User: The target is an ENTH domain-containing protein from Glycine subgen. Soja.

Target sequence: MASKMEFKIVKAMSHNDDPTNDKYIREILNLMSHSRGYIHACVTAVSKQLGKTRDWIVALKALMFVHRLMNEGPPLFQEEILYATR

Starting minibinder sequence: MKPYEKLFEIPLSKKGLIALLRALASGDEEELEKAFEFIIRDAKKDPEAAEIYLAIFERLREESPDNPKLLKFFEEMIERLEEIIEEQEQ

Reply: Every structure described here, and every gain, loss or lack of change in binding, is a computational estimate rather than a measurement.

User: Should I expect K14S/L24F/A25H to boost binding?

Reply: No, expect a steep decline. In the template, the best design so far, Lys14 rests on the target's Gly51, Leu24 packs against its Leu63, and Ala25 touches its Leu82 while making a backbone hydrogen bond to its Gln78. The variant has no reliable pose. Two new rings may crowd the interface, but the mutations cannot be judged separately.

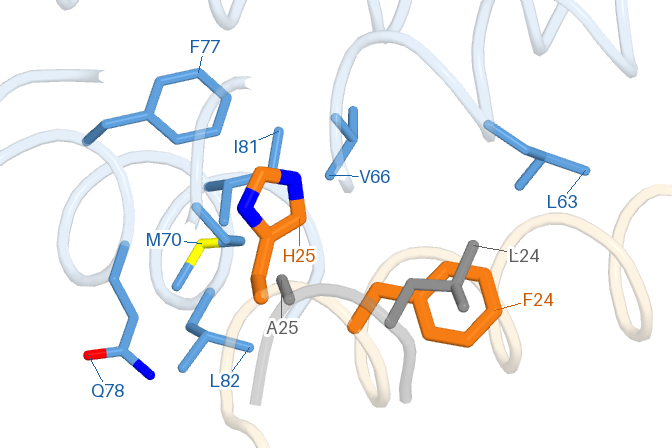
A25H and L24F overlaid on the template's pose near target Leu63, Gln78 and Leu82, with old side chains gray, new ones orange and target residues blue. Each close-up shows one of several predicted models, with close polar atoms joined by dashes; the text goes by what most predictions agree on, which may be fewer bonds.

User: Does I10F/L20E/N67D weaken or strengthen the binder's predicted grip?

Reply: It weakens it greatly, and no placement is trustworthy. Binder Ile10 normally lies along the target's Arg54, Asp55 and Trp56, and Leu20 meets its Leu63, while binder Asn67 has no steady partner. Burying glutamate against a leucine is one plausible cost.

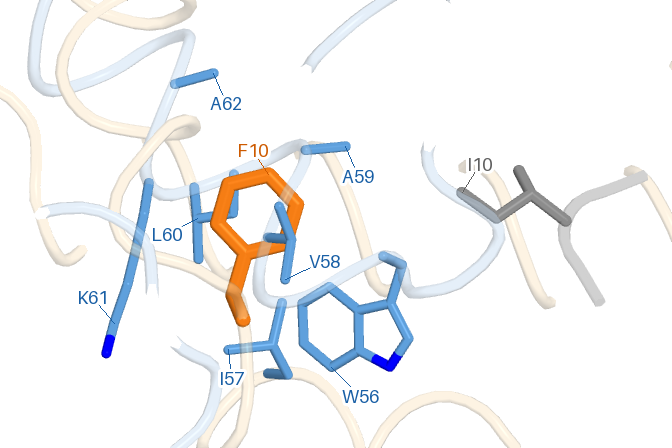
I10F overlaid on the template's pose near target Trp56, Ile57 and Ala59.

User: Is F8L/A25V/R59I expected to increase affinity?

Reply: No, a decrease is expected. Binder Val25 keeps alanine's contacts and adds the target's Met70 and Ile81. However, Ile59 reaches only target Leu60, where arginine also covered Met64, and binder Ile10 loses target Arg54. Position 8 stays marginal. Added packing at one spot does not ensure an overall gain.

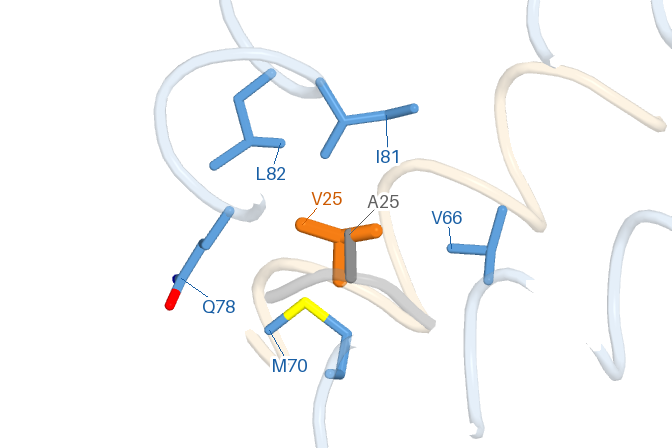
A25V beside target Met70, Gln78, Ile81 and Leu82.

User: Does I10F/L20V/L21P sacrifice binding strength?

Reply: Yes, much of the predicted strength goes, along with any dependable pose. The template's Leu21 sits in the first helix, against the target's Leu50, Val66 and Ile81. Proline lacks the backbone hydrogen a helix needs and could distort it, though the mutations at 10 and 20 also disturb contacting residues.

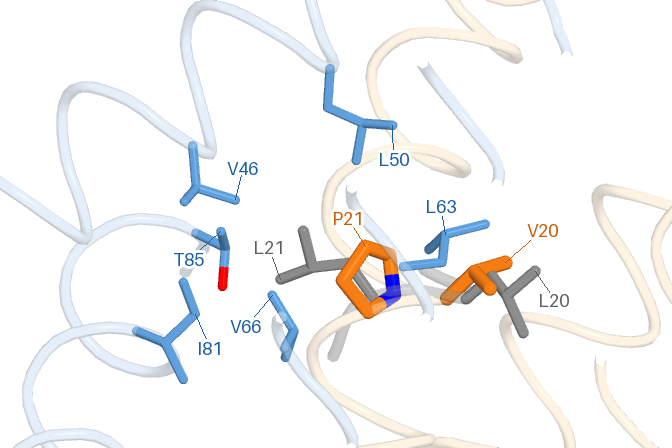
L21P and L20V overlaid on the template's pose near target Leu50, Leu63, Val66 and Ile81.

User: Should I expect a boost from I18D/L21Y/L60M?

Reply: No, a sharp decline is likely. The template's Ile18 packs on the target's Thr85, and its Leu60 on target Met64. The variant cannot be placed with confidence. Tyrosine may be too large or polar for Leu21's site, and aspartate removes a nonpolar contact, but neither is tested alone.

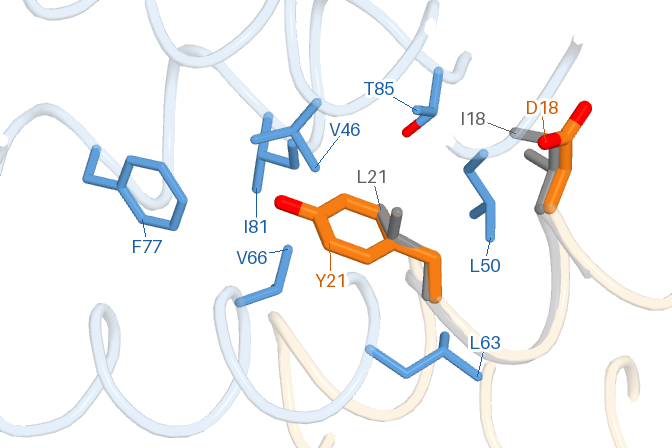
L21Y and I18D overlaid on the template's pose near target Leu50, Val66, Ile81 and Thr85.

User: Is the modelled grip weaker or stronger with L7A/F8Y/I10Y/R22L?

Reply: Much weaker, with no credible pose. The template's Arg22 packs on the target's Leu82 and Thr85, and hydrogen-bonds to Thr85 and the Leu82 backbone. A leucine side chain cannot make those bonds. The other mutations reshape the binder loop beside target Arg54 and Asp55, so they may share the blame.

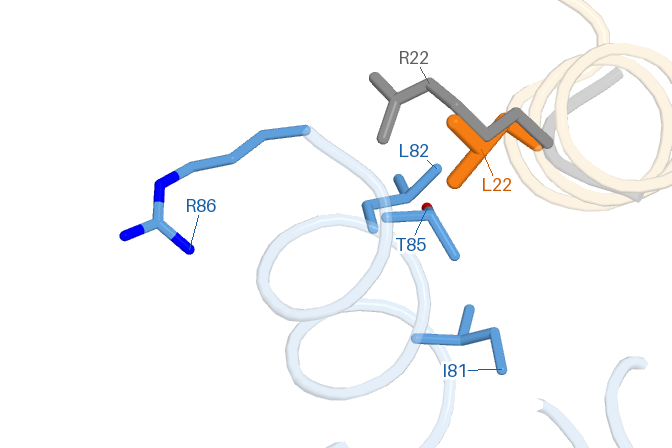
R22L overlaid on the template's pose near target Leu82 and Thr85.

User: Is L21Q expected to raise affinity?

Reply: No, it is expected to lower it. Binder Gln21 still packs on the target's Leu50, Val66 and Ile81, reaches Thr85, and gains a hydrogen bond to Ser47. That bond presumably fails to repay the cost of removing an amide from water and surrounding it with mostly nonpolar side chains.

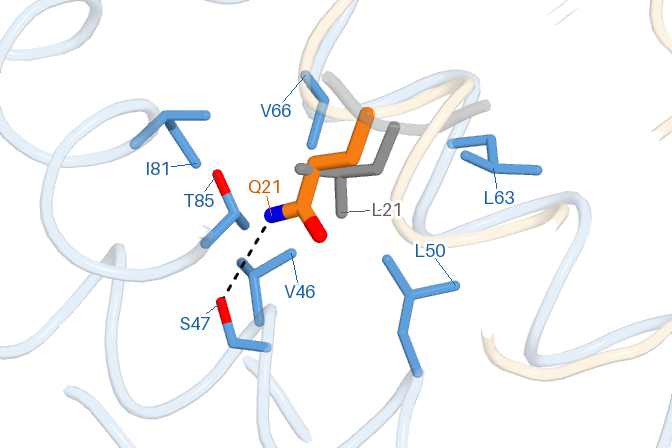
L21Q among target Ser47, Leu50, Val66, Ile81 and Thr85.

User: Does E9K give up any binding strength?

Reply: No, predicted strength is about the same. Binder Glu9 only grazes the target's Arg54, and lysine finds no lasting contact. This loop position seems too loosely engaged for a charge reversal to matter. The template keeps glutamate.

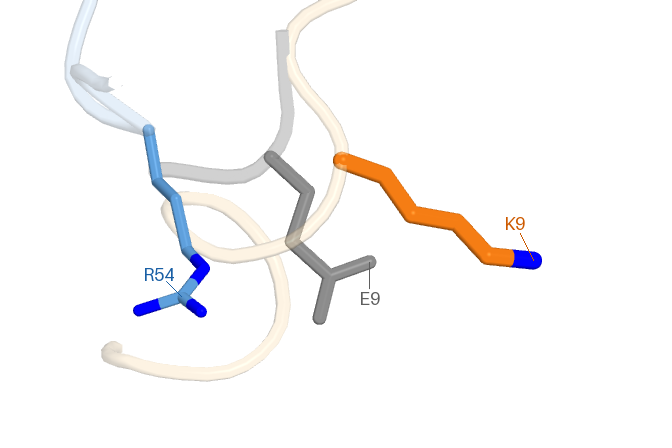
E9K near target Arg54.

User: Should L17Q/L20R/L24K/A25S boost binding?

Reply: No, expect a large drop. In the template, Leu17 packs on the target's Leu50, while Leu20 and Leu24 share its Leu63. These mutations make that helix face polar and charged, and also replace Ala25. No convincing pose remains, probably because the face no longer matches the target's greasy surface.

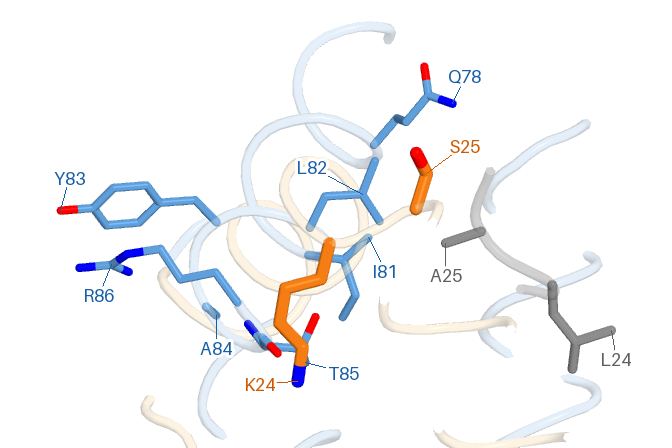
A25S and L24K overlaid on the template's pose near target Gln78, Ile81 and Leu82.

User: Would I18M/A25D/S26H/R59L loosen or tighten the grip?

Reply: It is predicted to loosen it severely, leaving the pose uncertain. The template's Ala25 and Ser26 both lie against the target's Leu82, where a charge and a ring may fit poorly. Binder Ile18 and Arg59 also touch the target, so the cause stays open.

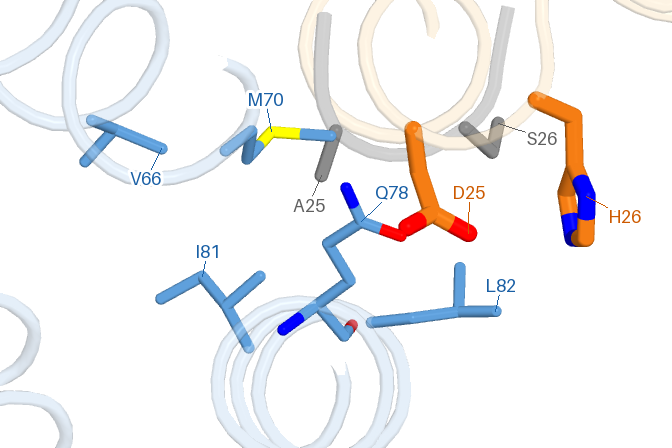
A25D and S26H near target Gln78, Ile81 and Leu82.

User: Is an increase in affinity expected from N67F?

Reply: No, essentially no change is expected. Binder Asn67 has no steady contact, whereas phenylalanine packs on the target's His67 and Asn71. This polar spot may offer a ring little reward, and the mutation is not kept.

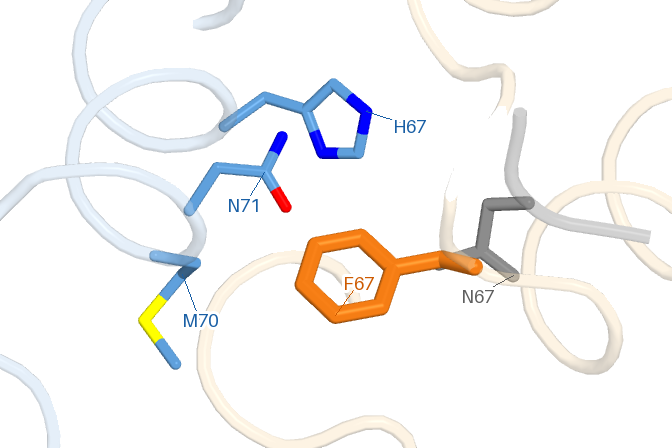
N67F beside target His67, Met70 and Asn71.

User: Does L7W/I18S/L20M/L21V sacrifice strength?

Reply: No, predicted strength is roughly preserved. On the binder, Val21 loses the target's Leu50 but keeps Val66 and Ile81 and adds Thr85. Ser18 trades packing on target Thr85 for a hydrogen bond to its backbone, Met20 still meets target Leu63, and position 7 remains peripheral. A smaller nonpolar residue at 21 appears tolerable in this company. The template stays as it is.

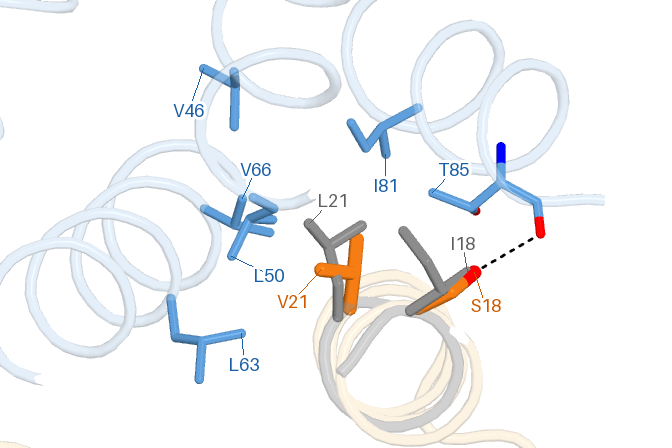
L21V and I18S near target Leu50, Val66, Ile81 and Thr85.

User: Should I expect R59W to boost binding?

Reply: No, expect a decline. Binder Arg59, in the third helix, lies across the target's Leu60 and Met64, and tryptophan leaves no well-defined pose. Arginine can pack with its flexible stem while keeping its charged tip in water. That combination may matter, since the variants with isoleucine or leucine here also fare worse, albeit with other mutations.

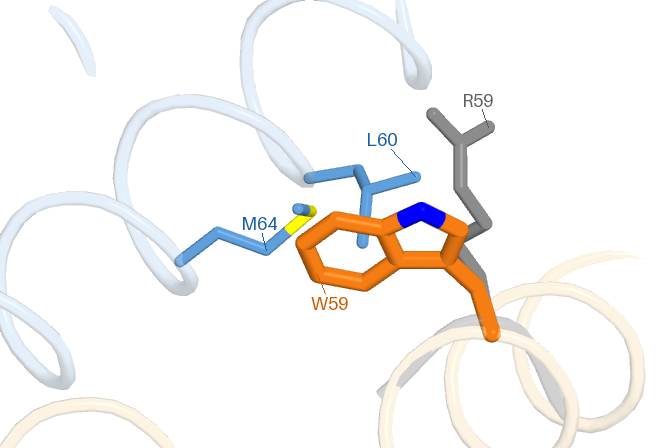
R59W overlaid on the template's pose near target Leu60 and Met64.

User: Does L7F/K14L/I56A weaken or strengthen the grip?

Reply: It weakens the predicted grip greatly, and the binder cannot be reliably placed. The template's Ile56 packs on the target's Trp56 and Leu60, and alanine could leave a gap there. Replacing binder Lys14, beside target Gly51, or the peripheral Leu7 may also contribute.

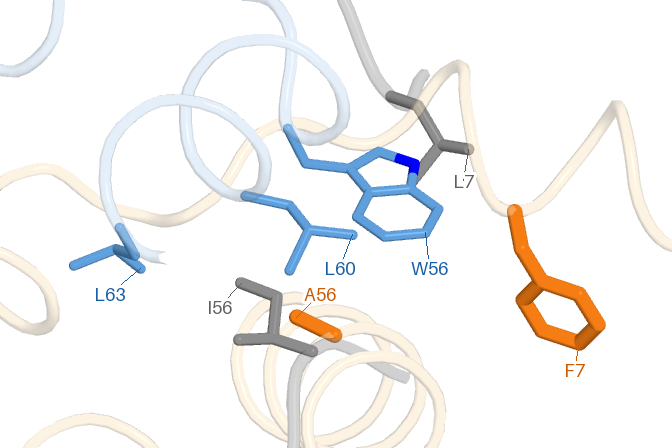
L7F and I56A overlaid on the template's pose near target Trp56, Leu60 and Leu63.

User: Is F8Y/K14R/R22D/A25E expected to increase affinity?

Reply: No, a large decrease is expected, without a dependable pose. Aspartate is short and cannot replace binder Arg22 as a donor to the target's Leu82 backbone, and Glu25 would put another charge beside that leucine. Either could hurt, though the effects of F8Y and K14R cannot be separated out.

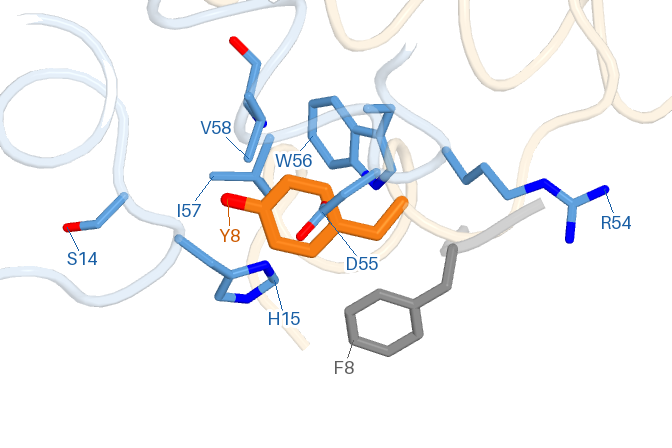
F8Y overlaid on the template's pose near target His15, Arg54, Asp55 and Trp56.

User: Does I10M sacrifice binding strength?

Reply: No, predicted strength improves, and this variant becomes the template. Binder Met10 keeps the target's Arg54 and Trp56 and exchanges Asp55 for Thr53. Elsewhere, binder Pro65 gains contact with target His67. A flexible, unbranched chain may follow this target loop better than isoleucine. Rings at 10 appear only in much poorer variants, though always with other mutations.

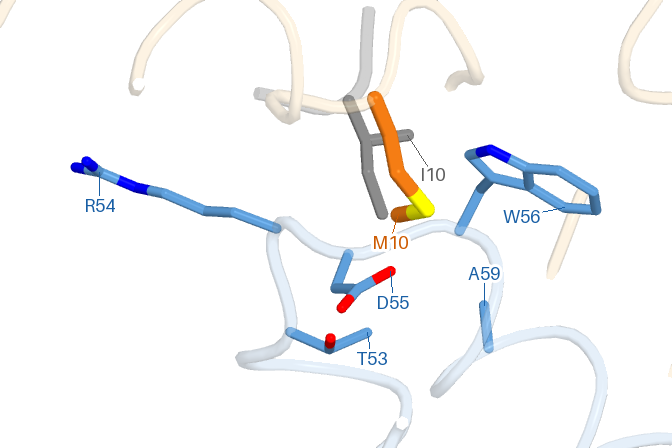
I10M beside target Thr53, Arg54, Asp55 and Trp56.

User: Should I expect L7N/F8S/I56M/E63I to boost binding?

Reply: Yes, a boost is likely, and all four mutations join the template. Binder Met56 keeps the target's Trp56 and Leu60, and Ile63 packs on target Met64 as glutamate did. The binder's Leu60 now touches the target's Leu60, while binder Pro65 loses target Asn71. Binder Asn7 and Ser8 contribute little direct contact. More nonpolar packing from the third helix could explain the gain, but no single mutation can be credited.

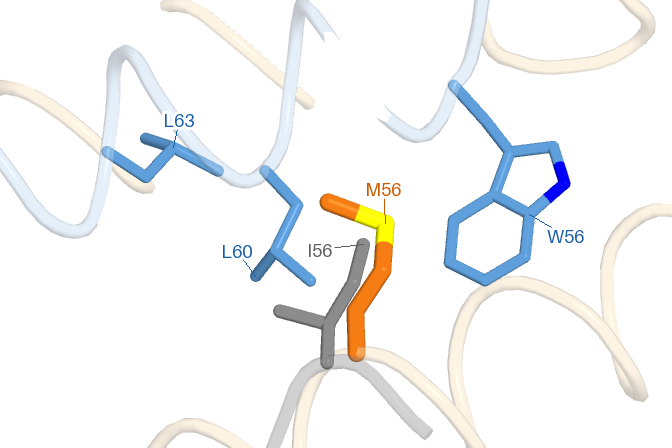
I56M near target Trp56, Leu60 and Leu63.

User: Does L12F/L21A/I52V weaken or strengthen the grip?

Reply: It strengthens the predicted grip, and all three are carried forward. The mutated residues' own contacts do not explain why: binder Ala21 merely brushes the target's Leu50, Leu63 and Val66, Phe12 still only grazes target Trp56, and Val52 packs on it as isoleucine did.

Elsewhere, binder Ser8 now hydrogen-bonds to the target's His15 and Asp55 and pairs backbone to backbone with Trp56. Binder Met10 and Ala55 lose their packing on that tryptophan, and Lys14 its packing on target Gly51. The binder may be settling into a slightly different fit that favors these loop bonds.

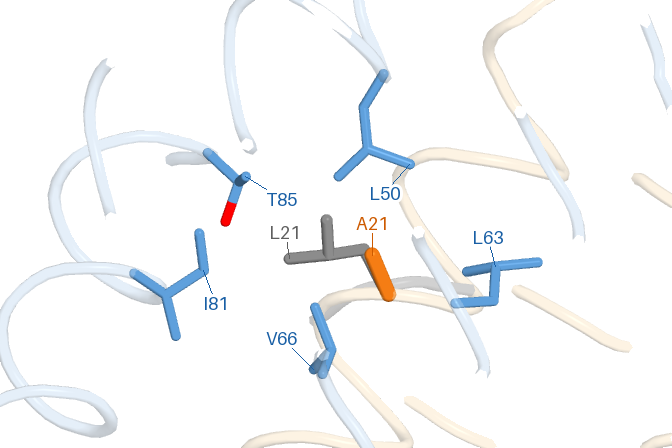
L21A near target Leu50, Leu63, Val66 and Ile81.

User: Which design is best overall?

Reply: The current template, which carries L7N/F8S/I10M/L12F/L21A/I52V/I56M/E63I. It is predicted to bind far better than the start, with a confidently modelled interface.

Final sequence: MKPYEKNSEMPFSKKGLIALARALASGDEEELEKAFEFIIRDAKKDPEAAEVYLAMFERLREISPDNPKLLKFFEEMIERLEEIIEEQEQ

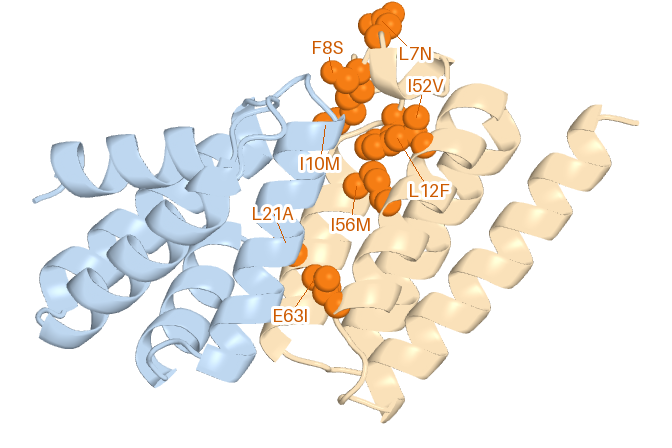
The whole final complex, with the target pale blue, the binder pale orange and side chains that differ from the start as orange spheres.

User: What does this target want from a binder?

Reply: The predictions favor nonpolar packing from two helices, bordered by hydrogen bonds. In the binder's first helix, Leu17, Leu20 and Leu24 cover the target's Leu63, and position 21 can be small and nonpolar. Arg22 bonds to target Thr85 and the Leu82 backbone, with small residues at 25 and 26 against Leu82.

In the third helix, they favor nonpolar side chains at 52, 56, 60 and 63, plus the long stem of Arg59, along the target's Trp56, Leu60 and Met64. Binder Ser64 adds a hydrogen bond to target His67.

In the binder's opening loop, they favor flexible Met10, which pairs its backbone with target Arg54, and small, polar Ser8, which bonds to target His15, Asp55 and Trp56. Nearby, binder Lys14 bonds to the backbone of target Leu50, Gly51 and Thr53. Binder Glu9 forms a salt bridge with target Arg54 in the final model, although reversing its charge makes little difference in the starting design.

The clearest things to avoid are glutamine at binder position 21 and tryptophan at 59, each unfavorable alone. With less certainty, because these come in groups, the predictions also disfavor charges on the leucine face, proline in the first helix, rings at 10, larger residues at 25, alanine at 56 and the loss of Arg22.